Q: How can a nanobody grip a patch where acidic side chains crowd around greasy ones? Burying the greasy parts calls for close packing, yet the acids need water or a positive partner. The target here is an isoleucine--tRNA ligase from a marine sediment metagenome, possibly one domain of it. These are the sequences, each numbered straight along the chain.
Target: MPGYVVSSEGNYAVAVPTEISPELASEGMAREIVHRLQIMRRSAGFDIADYIVTYYQGEAYVRQVMEEFADYIKQETLSKELVEGVPEEDVFTESHKLGGYDILLGVRKGAVY
Starting nanobody: QVQLQESGGGLVQPGGSLRLSCAASGRTFGTILSSWFRQAPGKEREFVAVAVRSTGATFYADSVQGRFTVSRDDAKNTVYLQMNSLKPEDTAVYYCAIYVRERGGSTKAYWGQGTQVTVSS

Predicted structure:
Amino acid sequence: MPGYVVSSEGNYAVAVPTEISPELASEGMAREIVHRLQIMRRSAGFDIADYIVTYYQGEAYVRQVMEEFADYIKQETLSKELVEGVPEEDVFTESHKLGGYDILLGVRKGAVY
Amino acid sequence: QVQLQESGGGLVQPGGSLRLSCAASGRTFGTILSSWFRQAPGKEREFVAVAVRSTGATFYADSVQGRFTVSRDDAKNTVYLQMNSLKPEDTAVYYCAIYVRERGGSTKAYWGQGTQVTVSS
């Protein structure tokens, strides 16, 4: 059951829903995804101005974030496309766990615009 | 440097089940992903399922979620796709692919030759 945490530390003494407002949590997830993609661009050796194609695969929540924040993510990572799935070609790929959600990300250089 | 051989395809009735196998040989150290794709006649190849080696996480295309299960047997160097509740729309050539992190950090995808699955009454 996602969104519930039981804690015995000083701030919590009972099981409560830990889901922050959907908008705040989704925005935070989108920023973290952008951060990871920016690192992956550097790790893959891409130039700062290269446009890329970004691949993602994840749980339903992650997919919703990618859809909701698509314009933001594309702009911040210079992604010309966000493609759900696993790429068929050789693509720099990393798996991540962000906010407890598994996500698979991939990046490749895109064709000149 | 990596060879993949799919098996287990065939003709099955709607609602039936099949289990595909993909036996890997060669330099499979550094495998990070094990995946299945499919290609129906006249269509582009599409993603079906993937297993992440490091975490055990699995992901599926929406069209197969809840019906297909990908798994690995590391001792046999084999990837499986259990296909339940098969529909005519699942008719395709199924391809196994593994992704191997090579020295120097690059990732290389290796593909099998495919196995035919036909779902027909």
């Amino acid at each position: 059951m996602p969104g519930y945490v039981v804690s015995s530390e000083g701030n919590y003494a009972v099981a409560v829903p830990t889901e922050i407002s959907p908008e705040l949590a989704s925005e935070g997830m989108a920023r973290e995804i952008v951060h990871r993609l920016q690192i992956m661009r550097r790790s893959a050796g891409f130039d700062i101005a290269d446009y890329i194609v970004t691949y993602y695969q994840g749980e339903a929540y992650v997919r919703q974030v990618m859809e909701e924040f698509a314009d933001y993510i594309k702009q911040e990572t210079l992604s010309k496309e966000l493609v759900e799935g696993v790429p068929e070609e050789d693509v720099f790929t990393e798996s991540h766990k962000l906010g407890g959600y598994d996500i698979l990300l991939g990046v490749r250089k895109g064709a000149v615009y | 440097q990596v060879q993949l051989q799919e098996s287990g395809g065939g003709l099955v009735q709607p609602g039936g089940s099949l289990r595909l196998s993909c036996a890997a040989s060669g330099r499979t150290f550094g495998t990070i992903l094990s995946s299945w794709f499919r290609q129906a006649p006249g269509k582009e190849r599409e993603f079906v399922a993937v297993a992440v080696r490091s975490t055990g996480a699995t992901f599926y295309a929406d069209s197969v979620q809840g019906r297909f299960t990908v798994s690995r047997d590391d001792a046999k160097n084999t990837v499986y796709l259990q296909m339940n509740s098969l529909k005519p729309e699942d008719t395709a050539v199924y391809y196994c692919a593994i992704y191997v992190r090579e020295r120097g950090g690059s990732t290389k995808a290796y593909w099998g030759q495919g196995t035919q699955v036909t779902v027909s009454s």

A: On the target, E84, E88, E89 and D90 supply negative charge, V86, V91, F92, I103 and L104 supply greasy surface, and Q57, S95 and T93 add polar groups. Every effect on binding described here, like every structure, comes from computation, not from a laboratory measurement. The starting nanobody has no dependable modelled placement on the target, so it is the first incumbent but offers no contacts to reason from.

Q: Take T107V+A109Y first. Both positions are in CDR3; one change swaps a hydroxyl for a methyl, the other adds a large aromatic ring. What happens?

A: The mutant ranks lower in the predictions, and the incumbent stays. Neither version settles into a trustworthy pose, so the contacts can't explain the drop or divide it between the two changes.

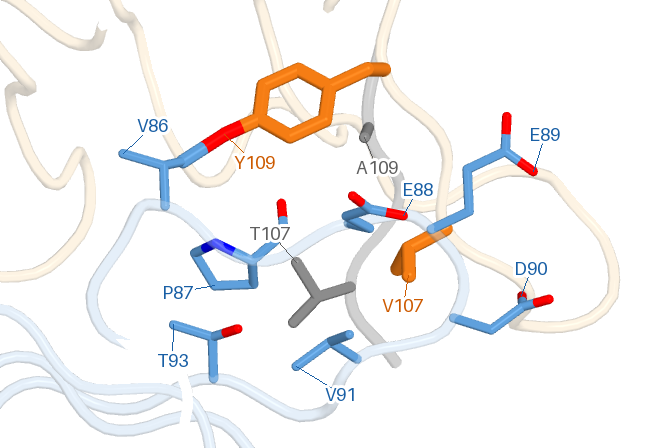
Close-up of A109Y and T107V near target residues V86 to V91 and T93, with the old side chains gray, the new ones orange and the target's residues blue. Dashes in these pictures mark polar contacts in a single prediction; the text follows the consensus of the predictions, so the two can differ.

Q: And F59I, in CDR2, which trades an aromatic ring for a smaller, branched greasy side chain?

A: Predicted affinity decreases, so F59 is kept. Position 59 stays greasy but loses its ring. Without a reliable pose before or after, whether the ring matters is still open.

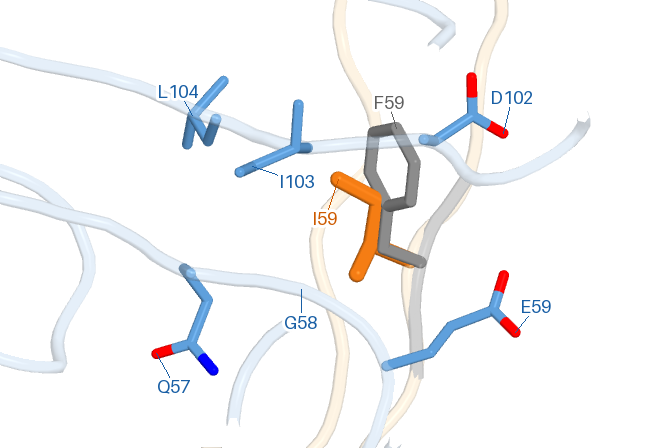
Close-up of F59I near target residues Q57, G58, D102, I103 and L104, with the old binder laid onto the new pose.

Q: Would F59M do better, being long and flexible instead of branched?

A: It is inferior by the score too, and the incumbent is unchanged. Methionine is also greasy and also lacks the ring, but again no dependable contacts show what was lost.

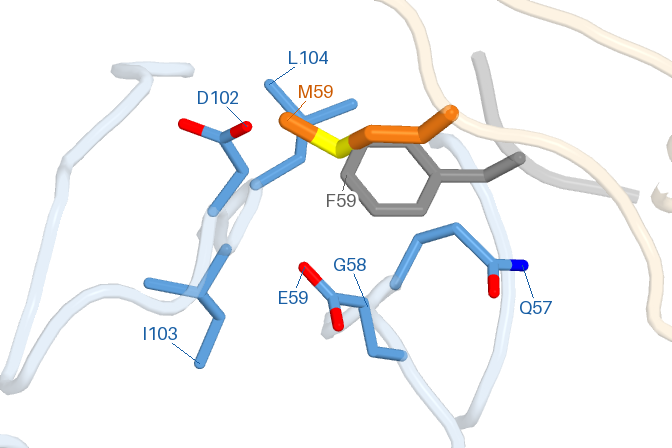
Close-up of F59M near target residues Q57, G58, D102, I103 and L104.

Q: What about R101L in CDR3, which replaces a positive charge with a greasy side chain?

A: This mutant ranks below the incumbent and is dropped. On an acidic target, losing a positive charge could plausibly hurt, but no modelled contact ties R101 to an acid here.

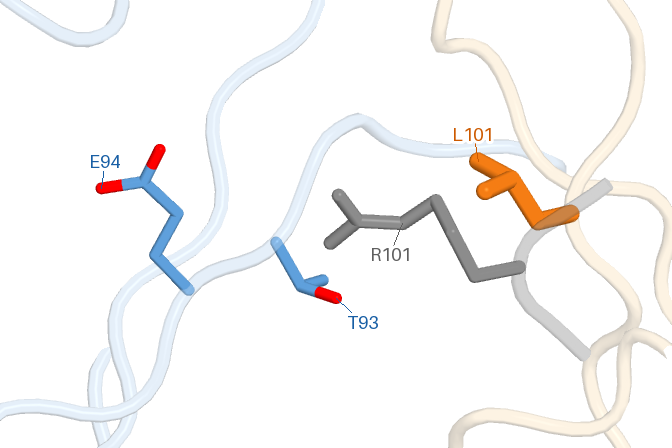
Close-up of R101L near target residues T93 and E94.

Q: Next, S54W+K108N: a bulky aromatic in CDR2, and in CDR3 a lysine exchanged for neutral asparagine.

A: Predicted affinity falls, and neither change is carried forward. One adds bulk and the other removes charge, and with no confident placement the two effects can't be separated.

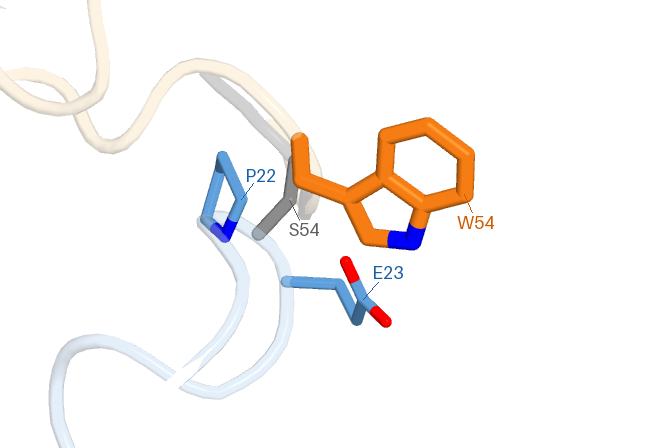
Close-up of S54W near target residues P22 and E23, with the old binder laid onto the new pose.

Q: Now I32D+S106I. CDR1 gives up a greasy residue for an acid, while CDR3 gains a greasy one in place of serine.

A: The mutant is far superior by the score and becomes the incumbent, now with a pose that can be read. D32 comes only lightly near the target's S95, and I106 makes slight contact with A44, D90, V91 and F92. A greasy side chain beside V91 and F92 makes chemical sense, but the pair was changed together, so neither gets sole credit.

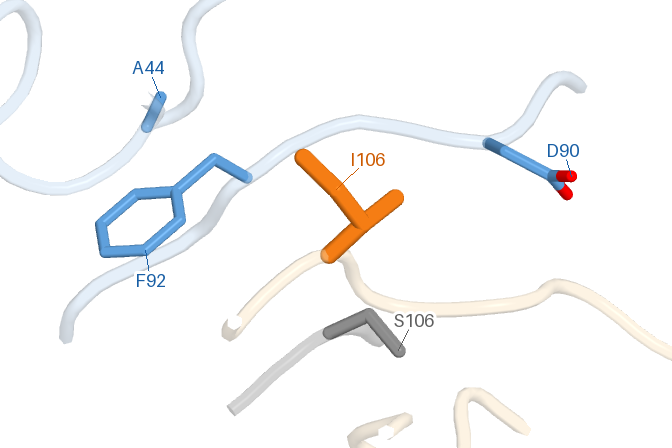
Close-up of S106I near target residues A44, D90 and F92.

Q: On that background, S54R+Y99F puts a long positive side chain in CDR2 and takes the hydroxyl off a CDR3 tyrosine. Does it hold?

A: No, it ranks much lower, the reliable pose disappears, and the incumbent stays. Before the change, S54 only grazed the target's S95, whereas Y99 lay against V86 and its side chain hydrogen-bonded to the backbone of P87. Phenylalanine can't make that bond, which may be part of the loss, though S54R could share the blame.

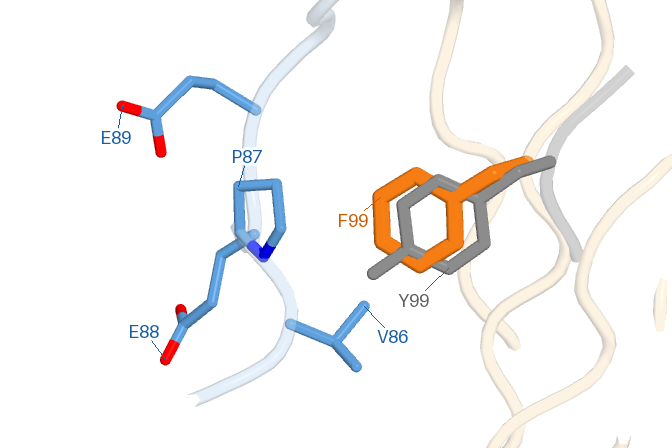
Close-up of Y99F near target residues V86, P87, E88 and E89, with the mutant laid onto the earlier design's pose.

Q: Does F59L, greasy but without a ring, fare differently now that there is a pose to compare?

A: It comes out about level, so F59 stays. The phenylalanine packs against the target's Q57, G58, D102 and I103; leucine keeps only Q57 and G58. The smaller contact area brings no clear predicted penalty.

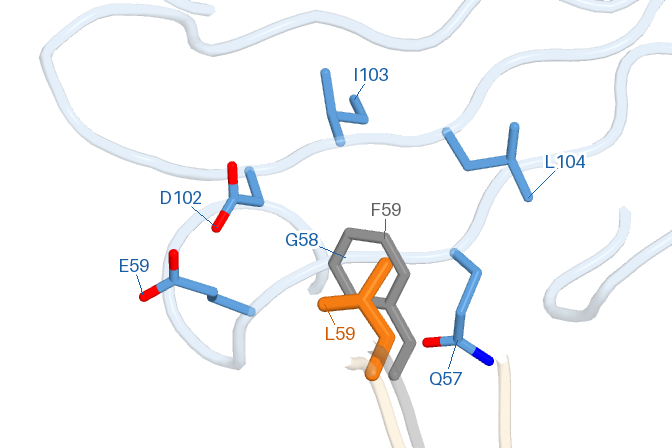
Close-up of F59L near target residues Q57, G58, D102, I103 and L104.

Q: Suppose F59L returns with a second change, G104P, which puts rigid proline at a flexible CDR3 glycine?

A: F59L+G104P is far inferior by the score, loses its dependable pose and is discarded. F59L alone was roughly neutral on this same incumbent, so suspicion falls on G104P or on the combination. G104 had only a faint contact with the target's S43, so a stiffer loop is a likelier reason than a lost contact.

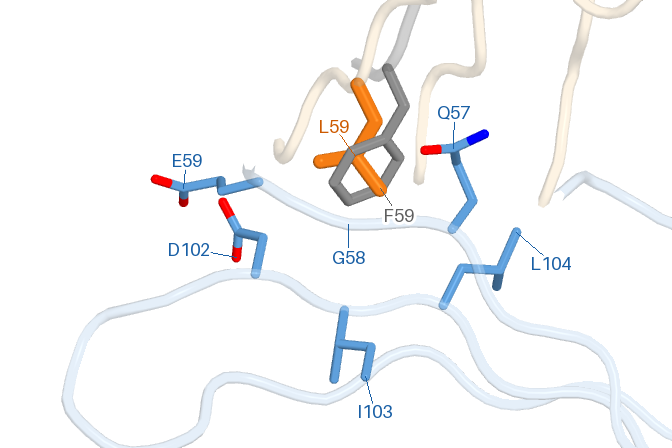
Close-up of F59L, from the mutant F59L+G104P, near target residues Q57, G58, D102, I103 and L104.

Q: T107F, in CDR3, swaps a small polar side chain for a large aromatic one. What does the model say?

A: Predicted affinity decreases, and T107 is retained. Its backbone pairs with the backbone of the target's V91, and its side chain hydrogen-bonds to V91's backbone and to T93. Phenylalanine keeps only the backbone pairing, and the neighbouring K108 loses its salt bridge with D90. The ring is probably too bulky here.

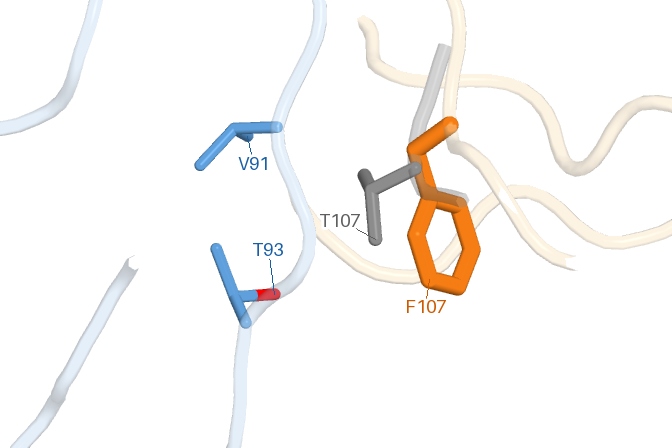
Close-up of T107F near target residues V91 and T93.

Q: And T107I+K108R, with a branched greasy side chain at 107 and one positive residue exchanged for another at 108?

A: The mutant ranks far below the incumbent, which stands. No reliable pose remains, so T107's bonds to V91 and T93 and K108's salt bridge with D90 all drop out of view. Arginine keeps the positive charge, which makes isoleucine the more natural suspect, but the pair doesn't prove it.

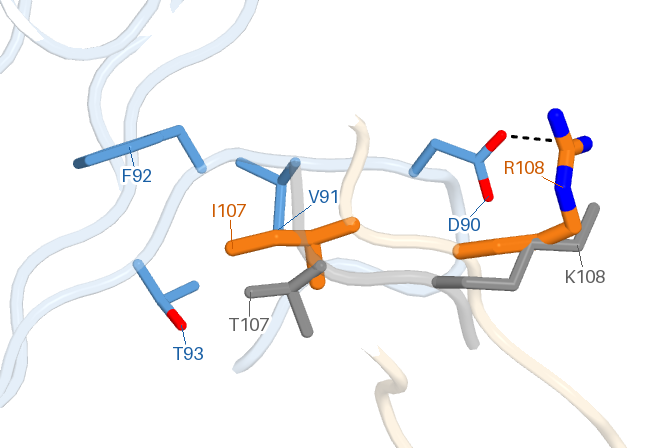
Close-up of T107I and K108R near target residues D90, V91, F92 and T93.

Q: A57Y+A109H enlarges two alanines, one in CDR2 and one in CDR3. Is there room?

A: Apparently not: predicted affinity drops sharply, the pose is lost, and both alanines stay. A57 packs against the target's D102, and A109 hydrogen-bonds to D90 through its backbone. Added bulk may disturb either spot, and the model can't say which.

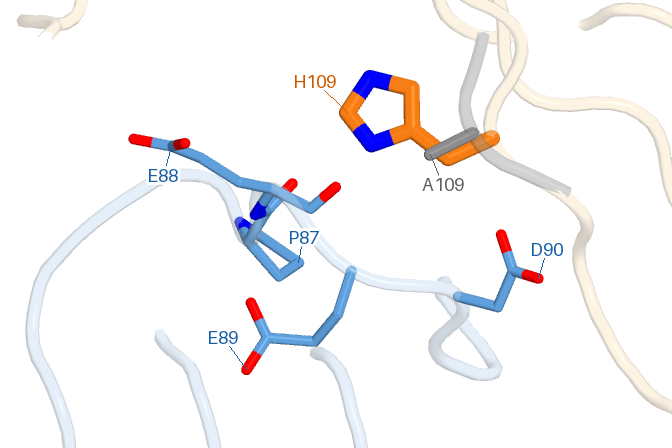
Close-up of A109H near target residues P87, E88, E89 and D90.

Q: How about S35I+T55P, a greasy residue in CDR1 and a proline in CDR2?

A: It is much inferior by the score and isn't kept; the trustworthy pose goes as well. S35 was only lightly near the target's V86, while T55 packed against S95. Proline can't offer threonine's hydroxyl to polar S95, a possible cause that S35I leaves unproven.

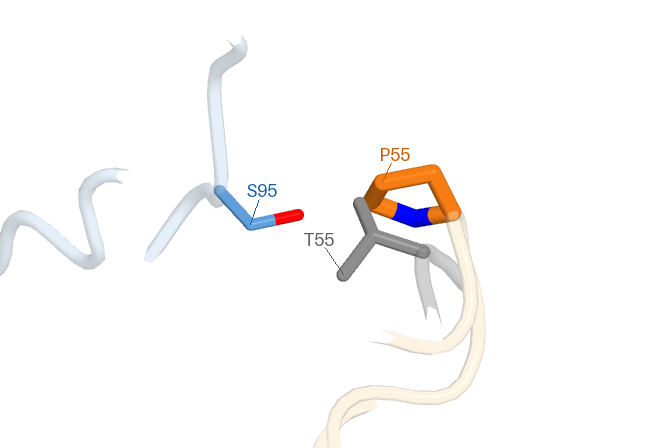
Close-up of T55P near target residue S95.

Q: G104S+T107V makes two modest CDR3 changes, giving the glycine a side chain and taking the hydroxyl from the threonine. Does the gentler approach work?

A: The mutant ranks lower, and the incumbent continues. S104 loses the faint contact with the target's S43. V107 keeps the backbone pairing with V91 but not the side-chain bonds to V91's backbone and T93. Valine's inability to make those bonds may contribute, though the two changes weren't separated.

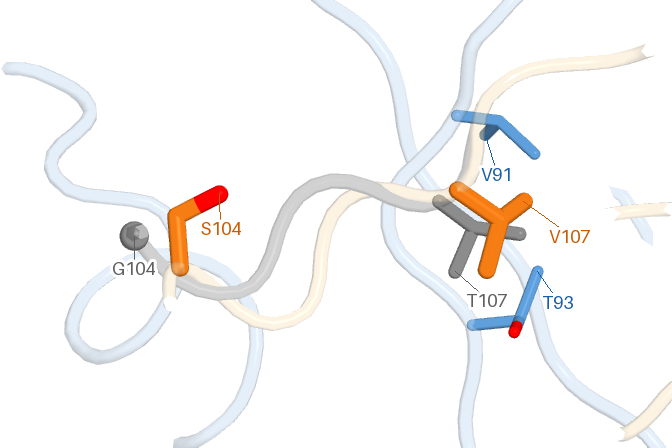
Close-up of T107V and G104S near target residues V91 and T93.

Q: K108R+A109P keeps the charge at 108 and places a proline beside it. Does CDR3 tolerate that?

A: Yes, it ranks higher and becomes the incumbent. R108 holds the salt bridge with the target's D90 and also packs against it. P109 gives up A109's backbone bond to D90 but packs on E89, while I106 now packs on D90 and V91. W111's bond to the backbone of E88 is lost. Fuller packing seems to outweigh the lost bonds, with credit shared by both changes.

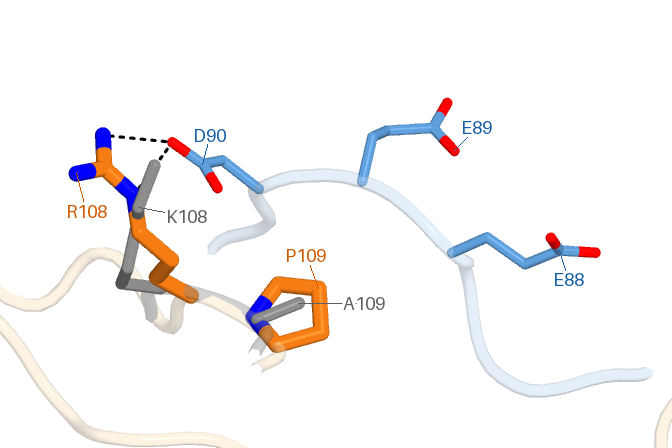
Close-up of A109P and K108R near target residues E88, E89 and D90.

Q: Does R101L, tried earlier on the starting nanobody, look any different on this incumbent?

A: It scores about even this time, so R101 stays. The arginine only grazed the target's T93, and leucine has no steady contact. T107's side chain shifts its hydrogen bond from T93 to V91's backbone. With so little contact at 101, a small effect is unsurprising.

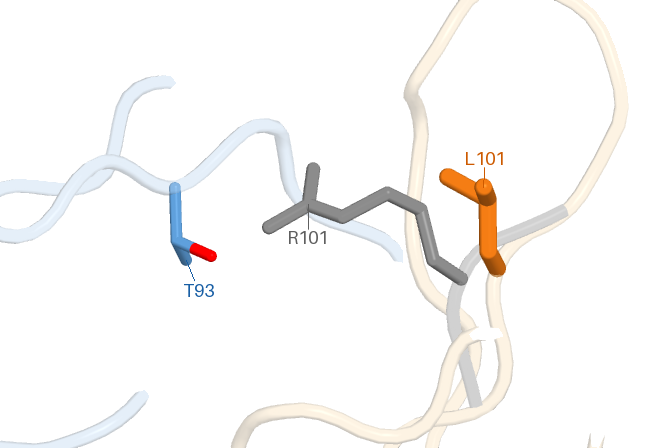
Close-up of R101L near target residue T93.

Q: T107A shortens that threonine and removes its hydroxyl. Is the hydrogen bond to T93 missed?

A: Evidently not: predicted affinity increases greatly, and A107 is carried forward. The side-chain bond to the target's T93 goes, but the backbone pairing with V91 survives. F59 now also packs on L104 and Y99 on V91, although the binder's D62 sits near E84, a like charge. A small side chain may let the surfaces settle closer.

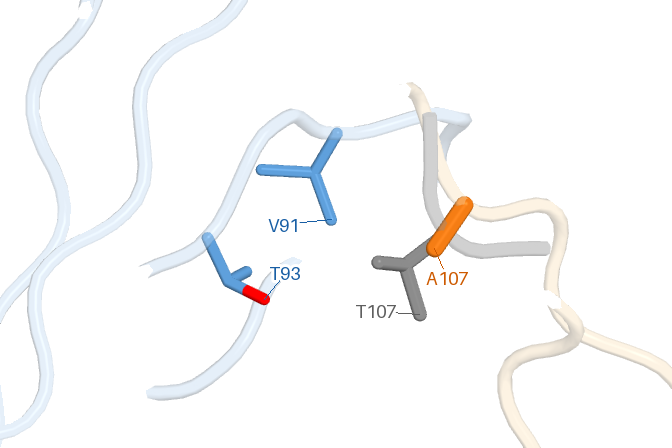
Close-up of T107A near target residues V91 and T93.

Q: V52I+Y99F adds a little greasy bulk in CDR2 and again strips the hydroxyl from Y99. Could the new background absorb it?

A: It doesn't; the mutant is inferior by the score, and the incumbent remains. I52 keeps V52's packing on the target's S95 and adds L104, but F59 loses L104. F99 still packs on V86, and now P87, without the side-chain bond to P87's backbone or the packing on V91. That lost bond is a reasonable suspect, not an isolated one.

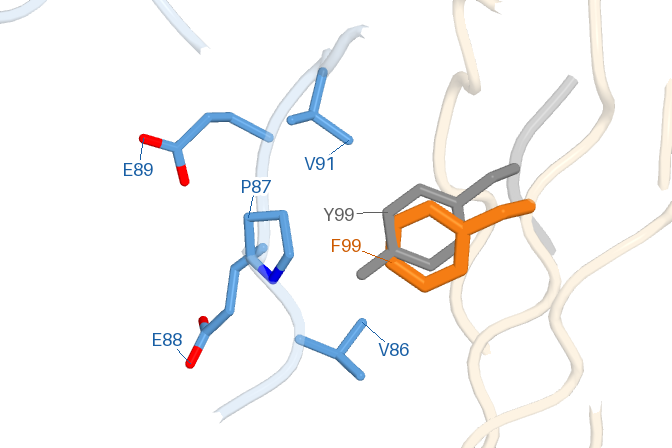
Close-up of Y99F near target residues V86, P87, E88, E89 and V91.

Q: Finally, P109G replaces the CDR3 proline with the smallest, most flexible residue. Is proline needed?

A: The predictions suggest so: the mutant ranks far lower, and P109 stays. Glycine regains a backbone bond to the target's D90 but loses the packing on E89. That one bond doesn't make up for a side chain that packs and a stiffer backbone.

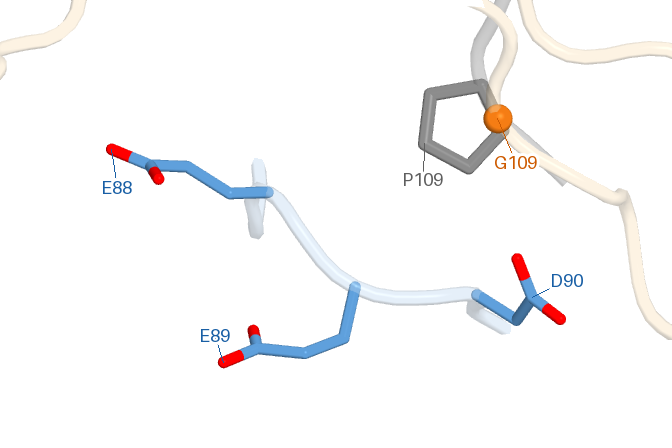
Close-up of P109G near target residues E88, E89 and D90.

Q: Which design is best overall, then?

A: The incumbent carrying I32D, S106I, K108R, A109P and T107A. It ranks far above the start, with a confident predicted interface.
Final nanobody: QVQLQESGGGLVQPGGSLRLSCAASGRTFGTDLSSWFRQAPGKEREFVAVAVRSTGATFYADSVQGRFTVSRDDAKNTVYLQMNSLKPEDTAVYYCAIYVRERGGIARPYWGQGTQVTVSS

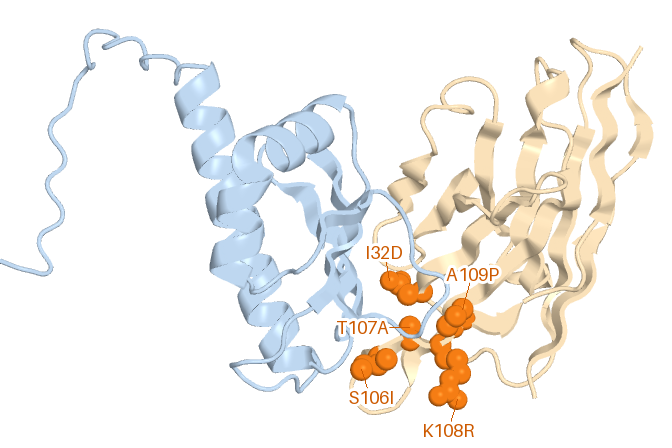
The whole final complex, with the target pale blue, the binder pale orange and the side chains that differ from the start as orange spheres.

Q: What does this target want from a binder?

A: The predictions favor a CDR3 that meets the target's acidic loop with charge and shape together. Position 108 wants a positive side chain: R108 both packs on and salt-bridges D90. Position 109 favors proline, which packs on E89; glycine there is strongly disfavored. Position 106 suits a greasy residue, with I106 against D90 and F92, though it arrived together with I32D, and D32 has no listed contact in the final pose.

Position 107 wants to be small. Its backbone pairs with V91, and alanine outranks threonine, while phenylalanine alone, and valine or isoleucine in pairs, rank lower. Y99 should probably keep its hydroxyl for P87's backbone, since both mutants lacking it rank lower, each with a second change.

Elsewhere, position 59 wants a large greasy side chain: F59 covers Q57, G58, D102, I103 and L104, and leucine was about equal on an earlier incumbent. L33 packs on T93 and L104, and T55 bonds to S95. In the framework, F37 and F47 cover V86, and R45 salt-bridges E88.

What to avoid is bulk at 107, probably proline at 104, and negative charge near E84, where D62 already sits close, though it also salt-bridges R63.